# Fitting a helical minibinder to TtuA

This site on the HTH-type transcriptional regulator TtuA, from Pseudomonadota, posed a problem of mixed chemistry: a binder had to cover leucine-rich helices while accommodating the charged side chains among them. The starting design, a 63-residue minibinder, met this surface with its first and third helices. All structures and binding outcomes here were computed, not measured.

Target sequence: MTHLLNEMSGLIAFVRTVEVGSFSAAARDLKTSPSAISKSVGRLEKLVGSRLFLRSTRALTLTPDGQMLFERIGPLLRELDASDDGLSSSSGLL

Starting binder: MSPSERRRLLERFARLAMELARRYGGEDVEYYERRLERVRRDPDGLEEAIRIFIEVFRRVRRA

Predicted structure:
Amino acid sequence: MTHLLNEMSGLIAFVRTVEVGSFSAAARDLKTSPSAISKSVGRLEKLVGSRLFLRSTRALTLTPDGQMLFERIGPLLRELDASDDGLSSSSGLL
Amino acid sequence: MSPSERRRLLERFARLAMELARRYGGEDVEYYERRLERVRRDPDGLEEAIRIFIEVFRRVRRA
């Protein structure tokens, strides 16, 4: 198993949560619990030094820093998720 | 994660960190350039590249 840092787990959890709109849906997609997602995002917020989501009781809303981070890292992580599909589609070597 | 996926991700984080540092880094650009070159030569550099990206992002958001 590749040793992934808490930072990488936090980035993945953050990006997926933004994409699917809830911690619960992200947890299902990543095959983990909503509490694990929340914990990973919280660690990322501490590392960045600011909140990435507003702690509103109504809806999941990005802060300005959250929007900026998502714009920078989202495409990179989306590309990683599709890497096998992209490699497979590039040749008939399968 | 395969070794080739780790290398590819390392390069993408390093490139992104360098782009941010050059765009917003001012006097810190040289510092980040040296750190990222060392990281790219390290077979275990992915984790450090992620840390450098977060550090650069933290500095950029305050500008």
């Amino acid at each position: 198993m590749t040793h992934l840092l808490n930072e990488m787990s936090g980035l993945i959890a953050f990006v997926r949560t933004v994409e699917v709109g809830s911690f619960s849906a992200a947890a299902r997609d990543l095959k983990t619990s909503p509490s694990a997602i929340s914990k990973s995002v919280g660690r990322l917020e501490k590392l960045v030094g600011s909140r990435l989501f507003l702690r509103s009781t109504r809806a999941l809303t990005l802060t300005p820093d959250g929007q900026m981070l998502f714009e920078r890292i989202g495409p990179l992580l989306r590309e990683l998720d599709a890497s096998d599909d992209g490699l497979s589609s590039s040749s008939g070597l399968l | 994660m395969s070794p080739s996926e780790r290398r590819r991700l390392l390069e993408r984080f390093a490139r992104l960190a360098m782009e941010l540092a050059r765009r917003y880094g001012g006097e810190d650009v040289e510092y980040y350039e040296r750190r990222l070159e060392r990281v790219r030569r390290d077979p275990d550099g992915l984790e450090e590249a992620i840390r450098i990206f977060i550090e650069v992002f933290r500095r950029v958001r305050r500008a």

## 1. Phe53Leu

With the starting design as the baseline, Phe53Leu lowered predicted affinity. In binder helix 3, Phe53 had rested against target Leu69 and Ile73. The mutant could not be placed reliably, but leucine may have been too small to replace the ring.

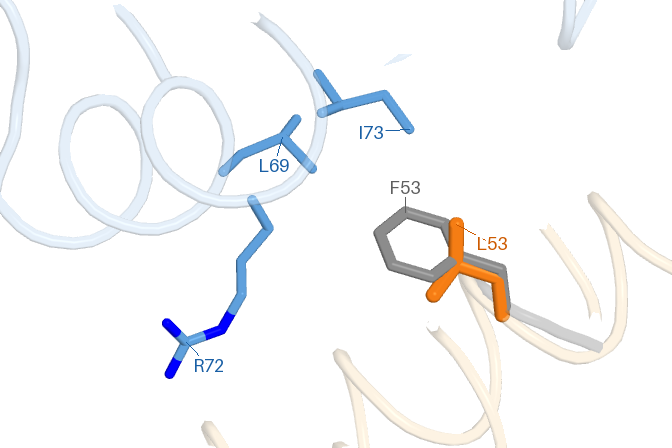
Phe53Leu overlaid on the earlier pose, with the old side chain gray, the new one orange, and target Leu69, Arg72 and Ile73 blue. Each close-up shows one of several predicted models, with close polar atoms joined by dashes; the discussion ignores those that don't recur across predictions.

## 2. Glu47Trp/Arg51Thr

For Glu47Trp/Arg51Thr, predicted binding was lower. In helix 3, Glu47 had touched target Leu5, and Arg51 had formed a salt bridge with target Glu7. The new contacts were uncertain, and either tryptophan's bulk or the loss of arginine could have been responsible.

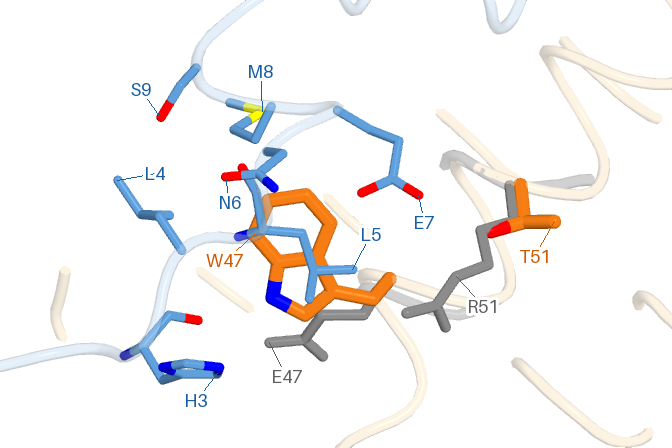
Glu47Trp/Arg51Thr overlaid on the earlier pose, near target Leu4, Leu5 and Glu7.

## 3. Leu20Ile/Arg51Lys

With Leu20Ile/Arg51Lys, the binder was expected to bind less tightly. Leu20, in helix 1, had leaned on target Arg72. Isoleucine branches closer to the backbone, while lysine would have less reach toward target Glu7. No dependable structure emerged, and the two effects were not separated.

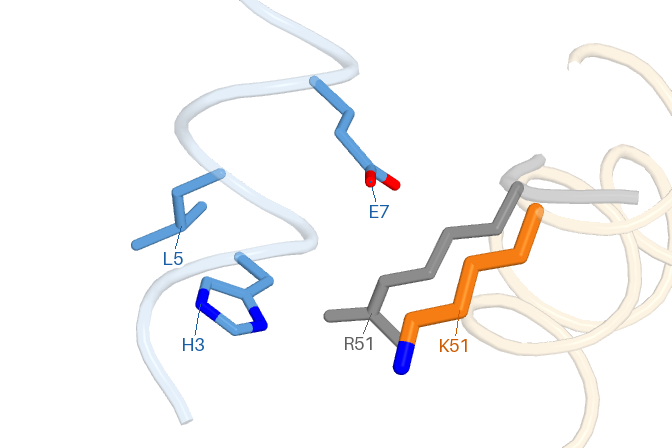
Arg51Lys near target His3, Leu5 and Glu7.

## 4. Leu9Gln

After Leu9Gln, the complex was predicted to form less readily. Leu9, in helix 1, had nestled among target Met8, Leu76 and Leu80. Glutamine's placement was unresolved, but a polar amide probably suited these nonpolar neighbors poorly.

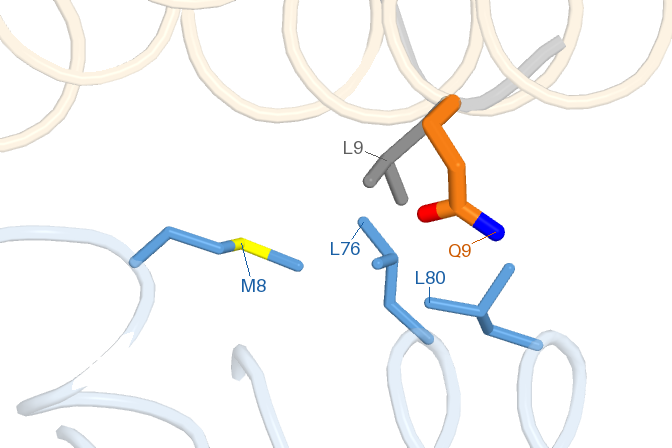
Leu9Gln overlaid on the earlier pose, with target Met8, Leu76 and Leu80.

## 5. Arg12Phe/Arg51Leu

What Arg12Phe/Arg51Leu produced was weaker predicted binding. In helix 1, Arg12 had lain against target Leu76 and paired with target Glu79. The new arrangement was uncertain, but neutral replacements could preserve neither that salt bridge nor the one from Arg51 to target Glu7.

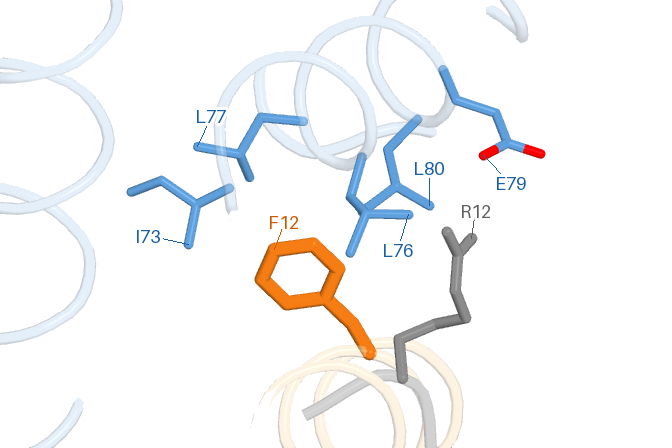
Arg12Phe near target Leu76, Glu79 and Leu80.

## 6. Arg12Leu

Against the best design so far, still the starting one, Arg12Leu lowered predicted affinity. No trustworthy geometry emerged. Leucine could in principle still cover target Leu76, so the result suggested that the charge pairing with target Glu79 mattered.

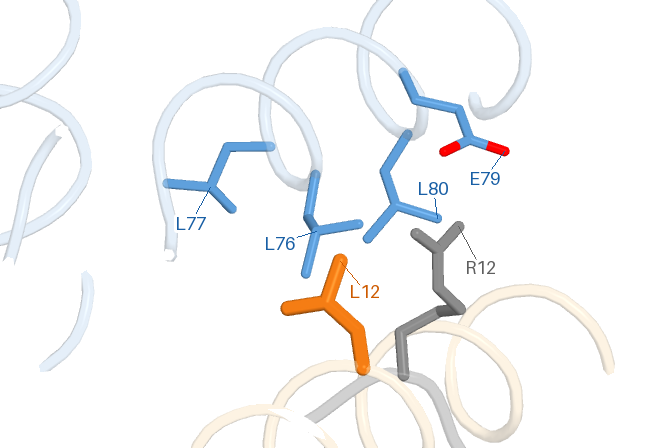
Arg12Leu beside target Leu76 and Glu79.

## 7. Phe53Thr

For Phe53Thr, computed binding was lower. Small, polar threonine could not be positioned reliably. Together with the leucine result, this suggested that target Leu69 and Ile73 favored a large hydrophobic partner.

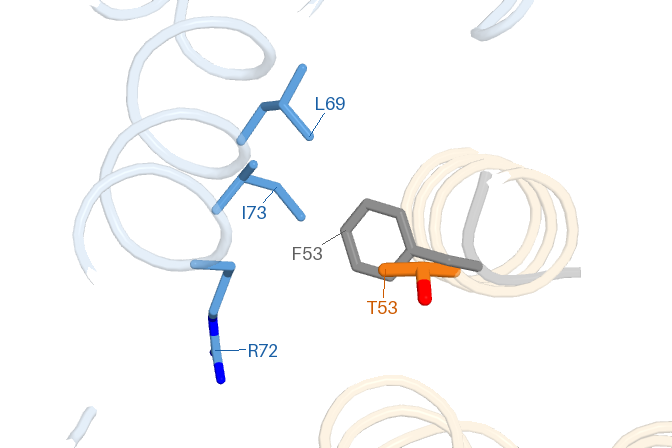
Phe53Thr facing target Leu69, Arg72 and Ile73.

## 8. Arg58Ile

With Arg58Ile, the binder was expected to hold less tightly. Arg58, in helix 3, had hydrogen-bonded to the backbone of target Leu47 and rested on target Val48. Isoleucine's side chain cannot donate that bond, a plausible cause, although its contacts remained unknown.

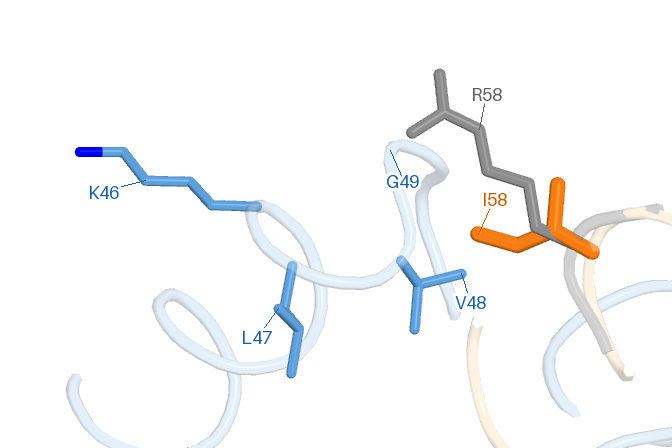
Arg58Ile near target Leu47, Val48 and Gly49.

## 9. Met1Ile/Ile54Val

After Met1Ile/Ile54Val, the complex was expected to form less readily. The binder's terminal Met1 had only grazed target Leu80, whereas Ile54 in helix 3 had pressed against target Glu7 and Leu47. Shortening Ile54 seemed the likelier cause, but neither a single change nor a reliable structure confirmed it.

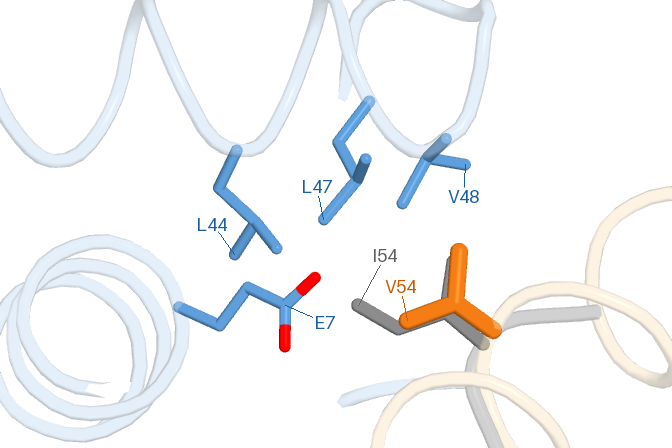
Ile54Val with target Glu7, Leu44, Leu47 and Val48.

## 10. Leu9Trp

Leu9Trp produced weaker modelled binding. The mutant's placement was uncertain, but the large indole may have crowded target Met8, Leu76 and Leu80. Hydrophobic character alone appeared insufficient here.

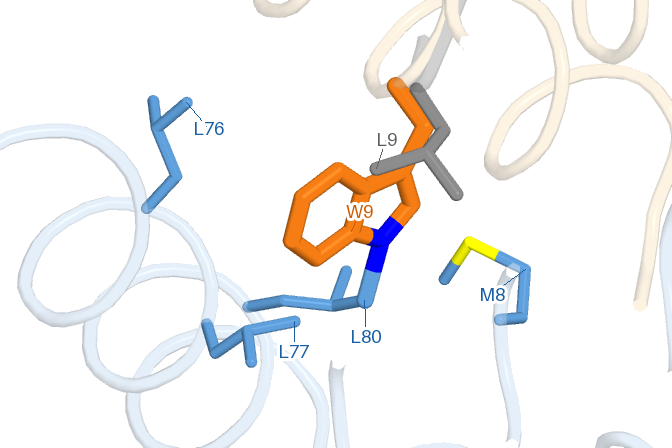
Leu9Trp among target Met8, Leu76 and Leu80.

## 11. Tyr24Phe

Relative to the best design so far, Tyr24Phe lowered predicted affinity. The change removed a hydroxyl from a helix 1 residue that had merely brushed target Arg72. That marginal contact did not explain the loss, and the new geometry was unresolved.

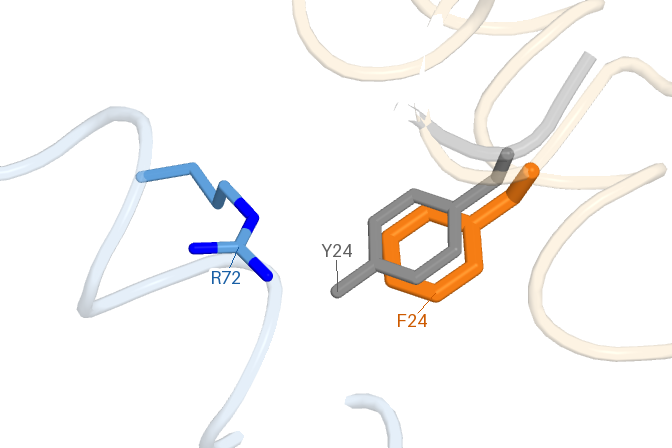
Tyr24Phe near target Arg72.

## 12. Val60Ala

For Val60Ala, predicted binding was far higher. Val60, late in helix 3, had sat against target Met68, which alanine scarcely reached. Reduced contact did not itself explain the gain; replacing a beta-branched residue may have favored the helix or let its neighbors settle better. This mutant became the best design so far.

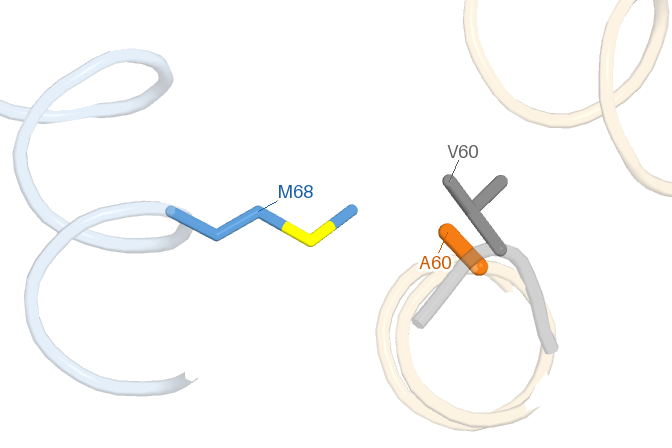
Val60Ala beside target Met68.

## 13. Arg62Ala

With Arg62Ala, the binder was expected to bind about as tightly as the Val60Ala design. Neither side chain at this helix 3 position made lasting contact with the target, consistent with the neutral result. The change was not kept.

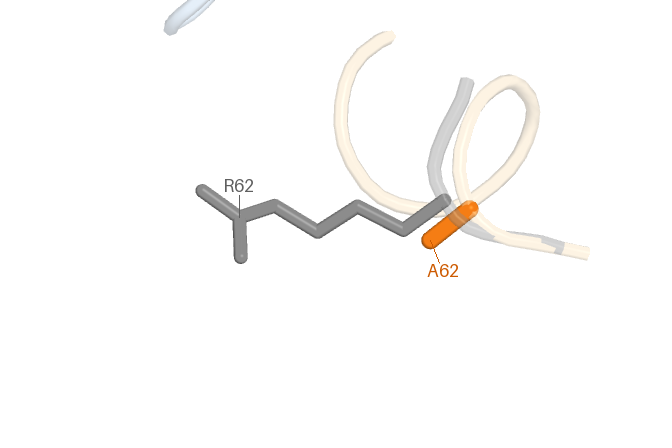
Arg62Ala, with no target residue close enough to draw.

## 14. Leu9Arg

After Leu9Arg, the complex was predicted to form far less readily. In the best design so far, Leu9 had contacted target Met8 and Leu80. Arginine could not be placed with confidence, but burying a charge there would probably be costly. Like glutamine and tryptophan, it pointed to a need for a medium-sized nonpolar residue.

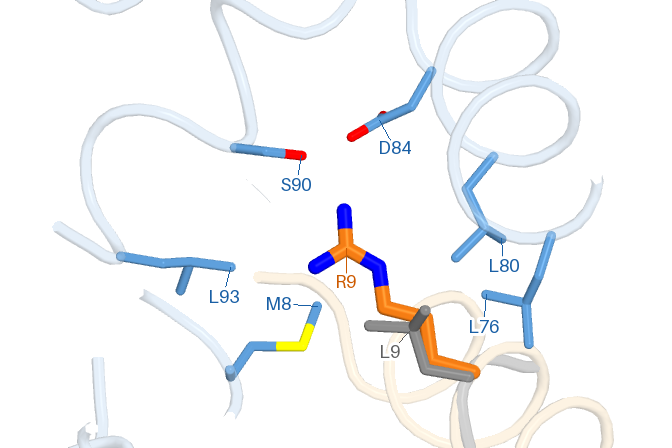
Leu9Arg overlaid on the earlier pose, near target Met8, Leu76, Leu80 and Asp84.

## 15. Glu5Leu/Glu47Gly

What Glu5Leu/Glu47Gly produced was tighter predicted binding. In helix 1, Glu5 had by then no steady partner, while leucine lightly touched target Asp85 and Gly86. Glu47 had rested on target Leu4, which glycine only skimmed, and binder Ile54 gained contact with target Val48. Removing negative charges near acidic parts of the target may have helped, though neither change was isolated. Both were carried forward.

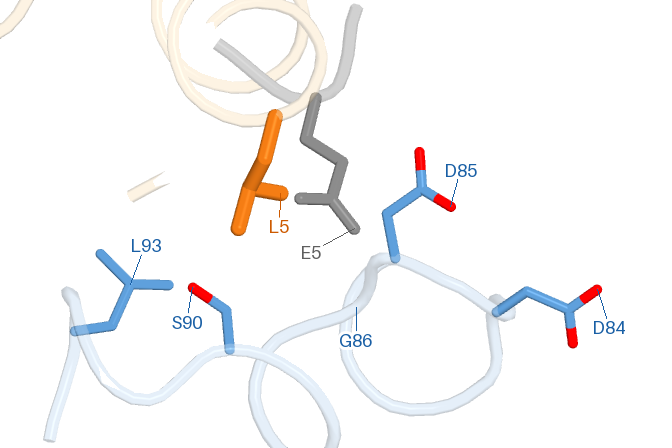
Glu5Leu near target Asp84, Asp85 and Gly86.

## 16. Phe53Tyr/Ala60Glu

Against the best design so far, Phe53Tyr/Ala60Glu greatly lowered predicted affinity. Tyrosine kept the ring's contacts with target Leu69 and Ile73 but lost the one Phe53 had by then made with target Arg72. Glu60 formed a salt bridge with that arginine and lay against target Met68. Burying the tyrosine hydroxyl or drawing the arginine away might have outweighed these additions.

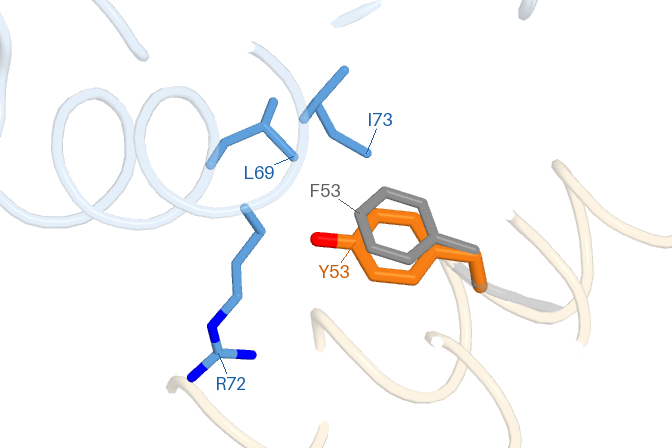
Phe53Tyr with target Leu69, Arg72 and Ile73.

## 17. Leu5Phe/Ala60Glu

For Leu5Phe/Ala60Glu, computed binding was about steady. Binder Phe5 settled against target Leu80 and Gly86, replacing leucine's faint contacts, and Glu60 again engaged target Met68 and Arg72. Binder Arg61 also reached target Met68, while Ile54 lost target Val48.

Neither change was kept. The comparison cast suspicion on tyrosine in the previous mutant, although Phe5 could have masked a penalty from Glu60.

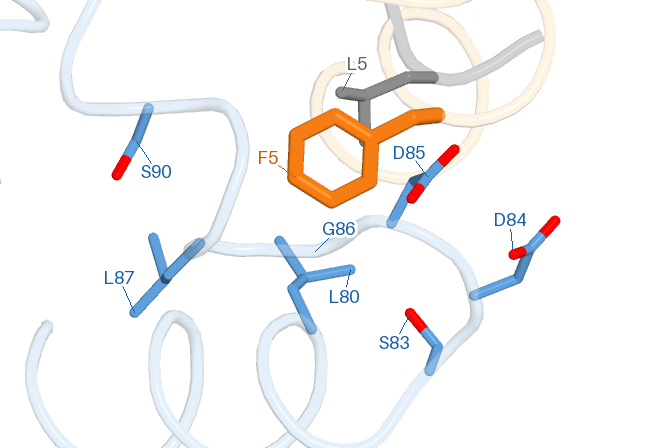
Leu5Phe near target Leu80, Asp85 and Gly86.

## 18. Glu11Leu/Arg61Val

With Glu11Leu/Arg61Val, the binder was expected to bind more tightly. Binder position 11, in helix 1, had no persistent target contact before or after. In helix 3, Val61 preserved arginine's contact with target Ser50 and Asp65 but gave up the salt bridge to the latter. The bridge from binder Arg51 to target Glu7 also disappeared. These contacts did not explain the improvement, and neither change could be credited alone. Both were kept.

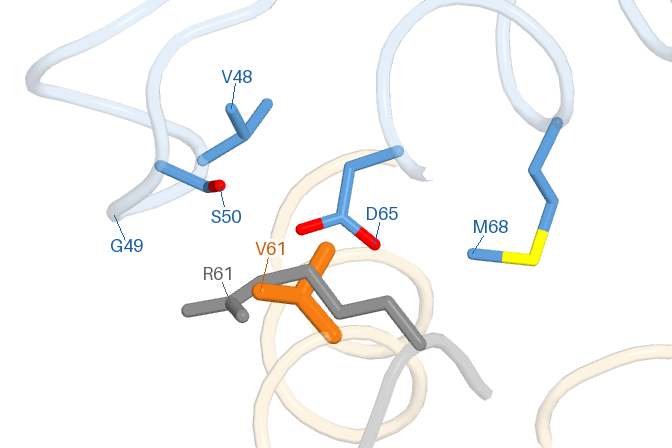
Arg61Val near target Ser50, Asp65 and Met68.

## The resulting design

The best design overall carried Glu5Leu/Glu11Leu/Glu47Gly/Val60Ala/Arg61Val. It was predicted to bind far better than the start, and its interface was modelled with confidence.

Final binder: MSPSLRRRLLLRFARLAMELARRYGGEDVEYYERRLERVRRDPDGLGEAIRIFIEVFRRAVRA

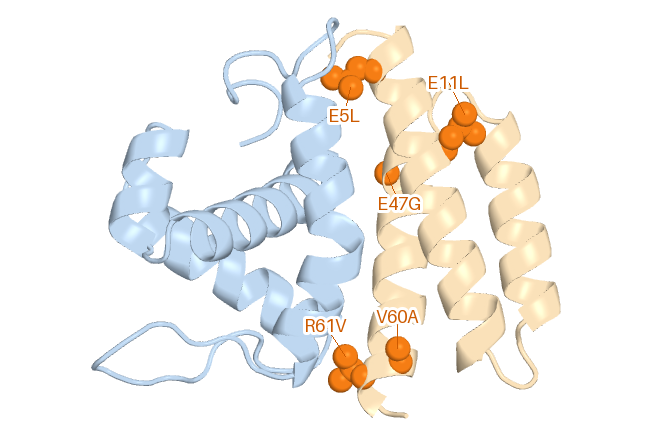
The whole final complex, with the target pale blue, the binder pale orange and the side chains that differ from the start as orange spheres.

## What TtuA wants from a binder

The predictions favored a closely fitted hydrophobic center: leucine at binder position 9 against target Leu80, and phenylalanine at 53 against target Leu69 and Ile73. Binder Phe13, Ile50 and Phe57 extended this surface but were never varied, while support for Ile54 came only from a paired change.

Among polar contacts, they favored binder Arg12 paired with target Glu79, and binder Arg58 bonded to the backbone of target Leu47. Salt bridges to target Glu7 and Asp65 appeared dispensable, although every mutant replacing Arg51, always alongside another change, fared worse.

Alanine in place of valine at binder position 60, opposite target Met68, gave the only predicted gain traceable to a single change. Uncharged residues at 5, 11, 47 and 61 were favored in pairs. The predictions argued against polar, charged or oversized residues at 9, smaller residues and probably tyrosine at 53, and removal of the hydroxyl from binder Tyr24.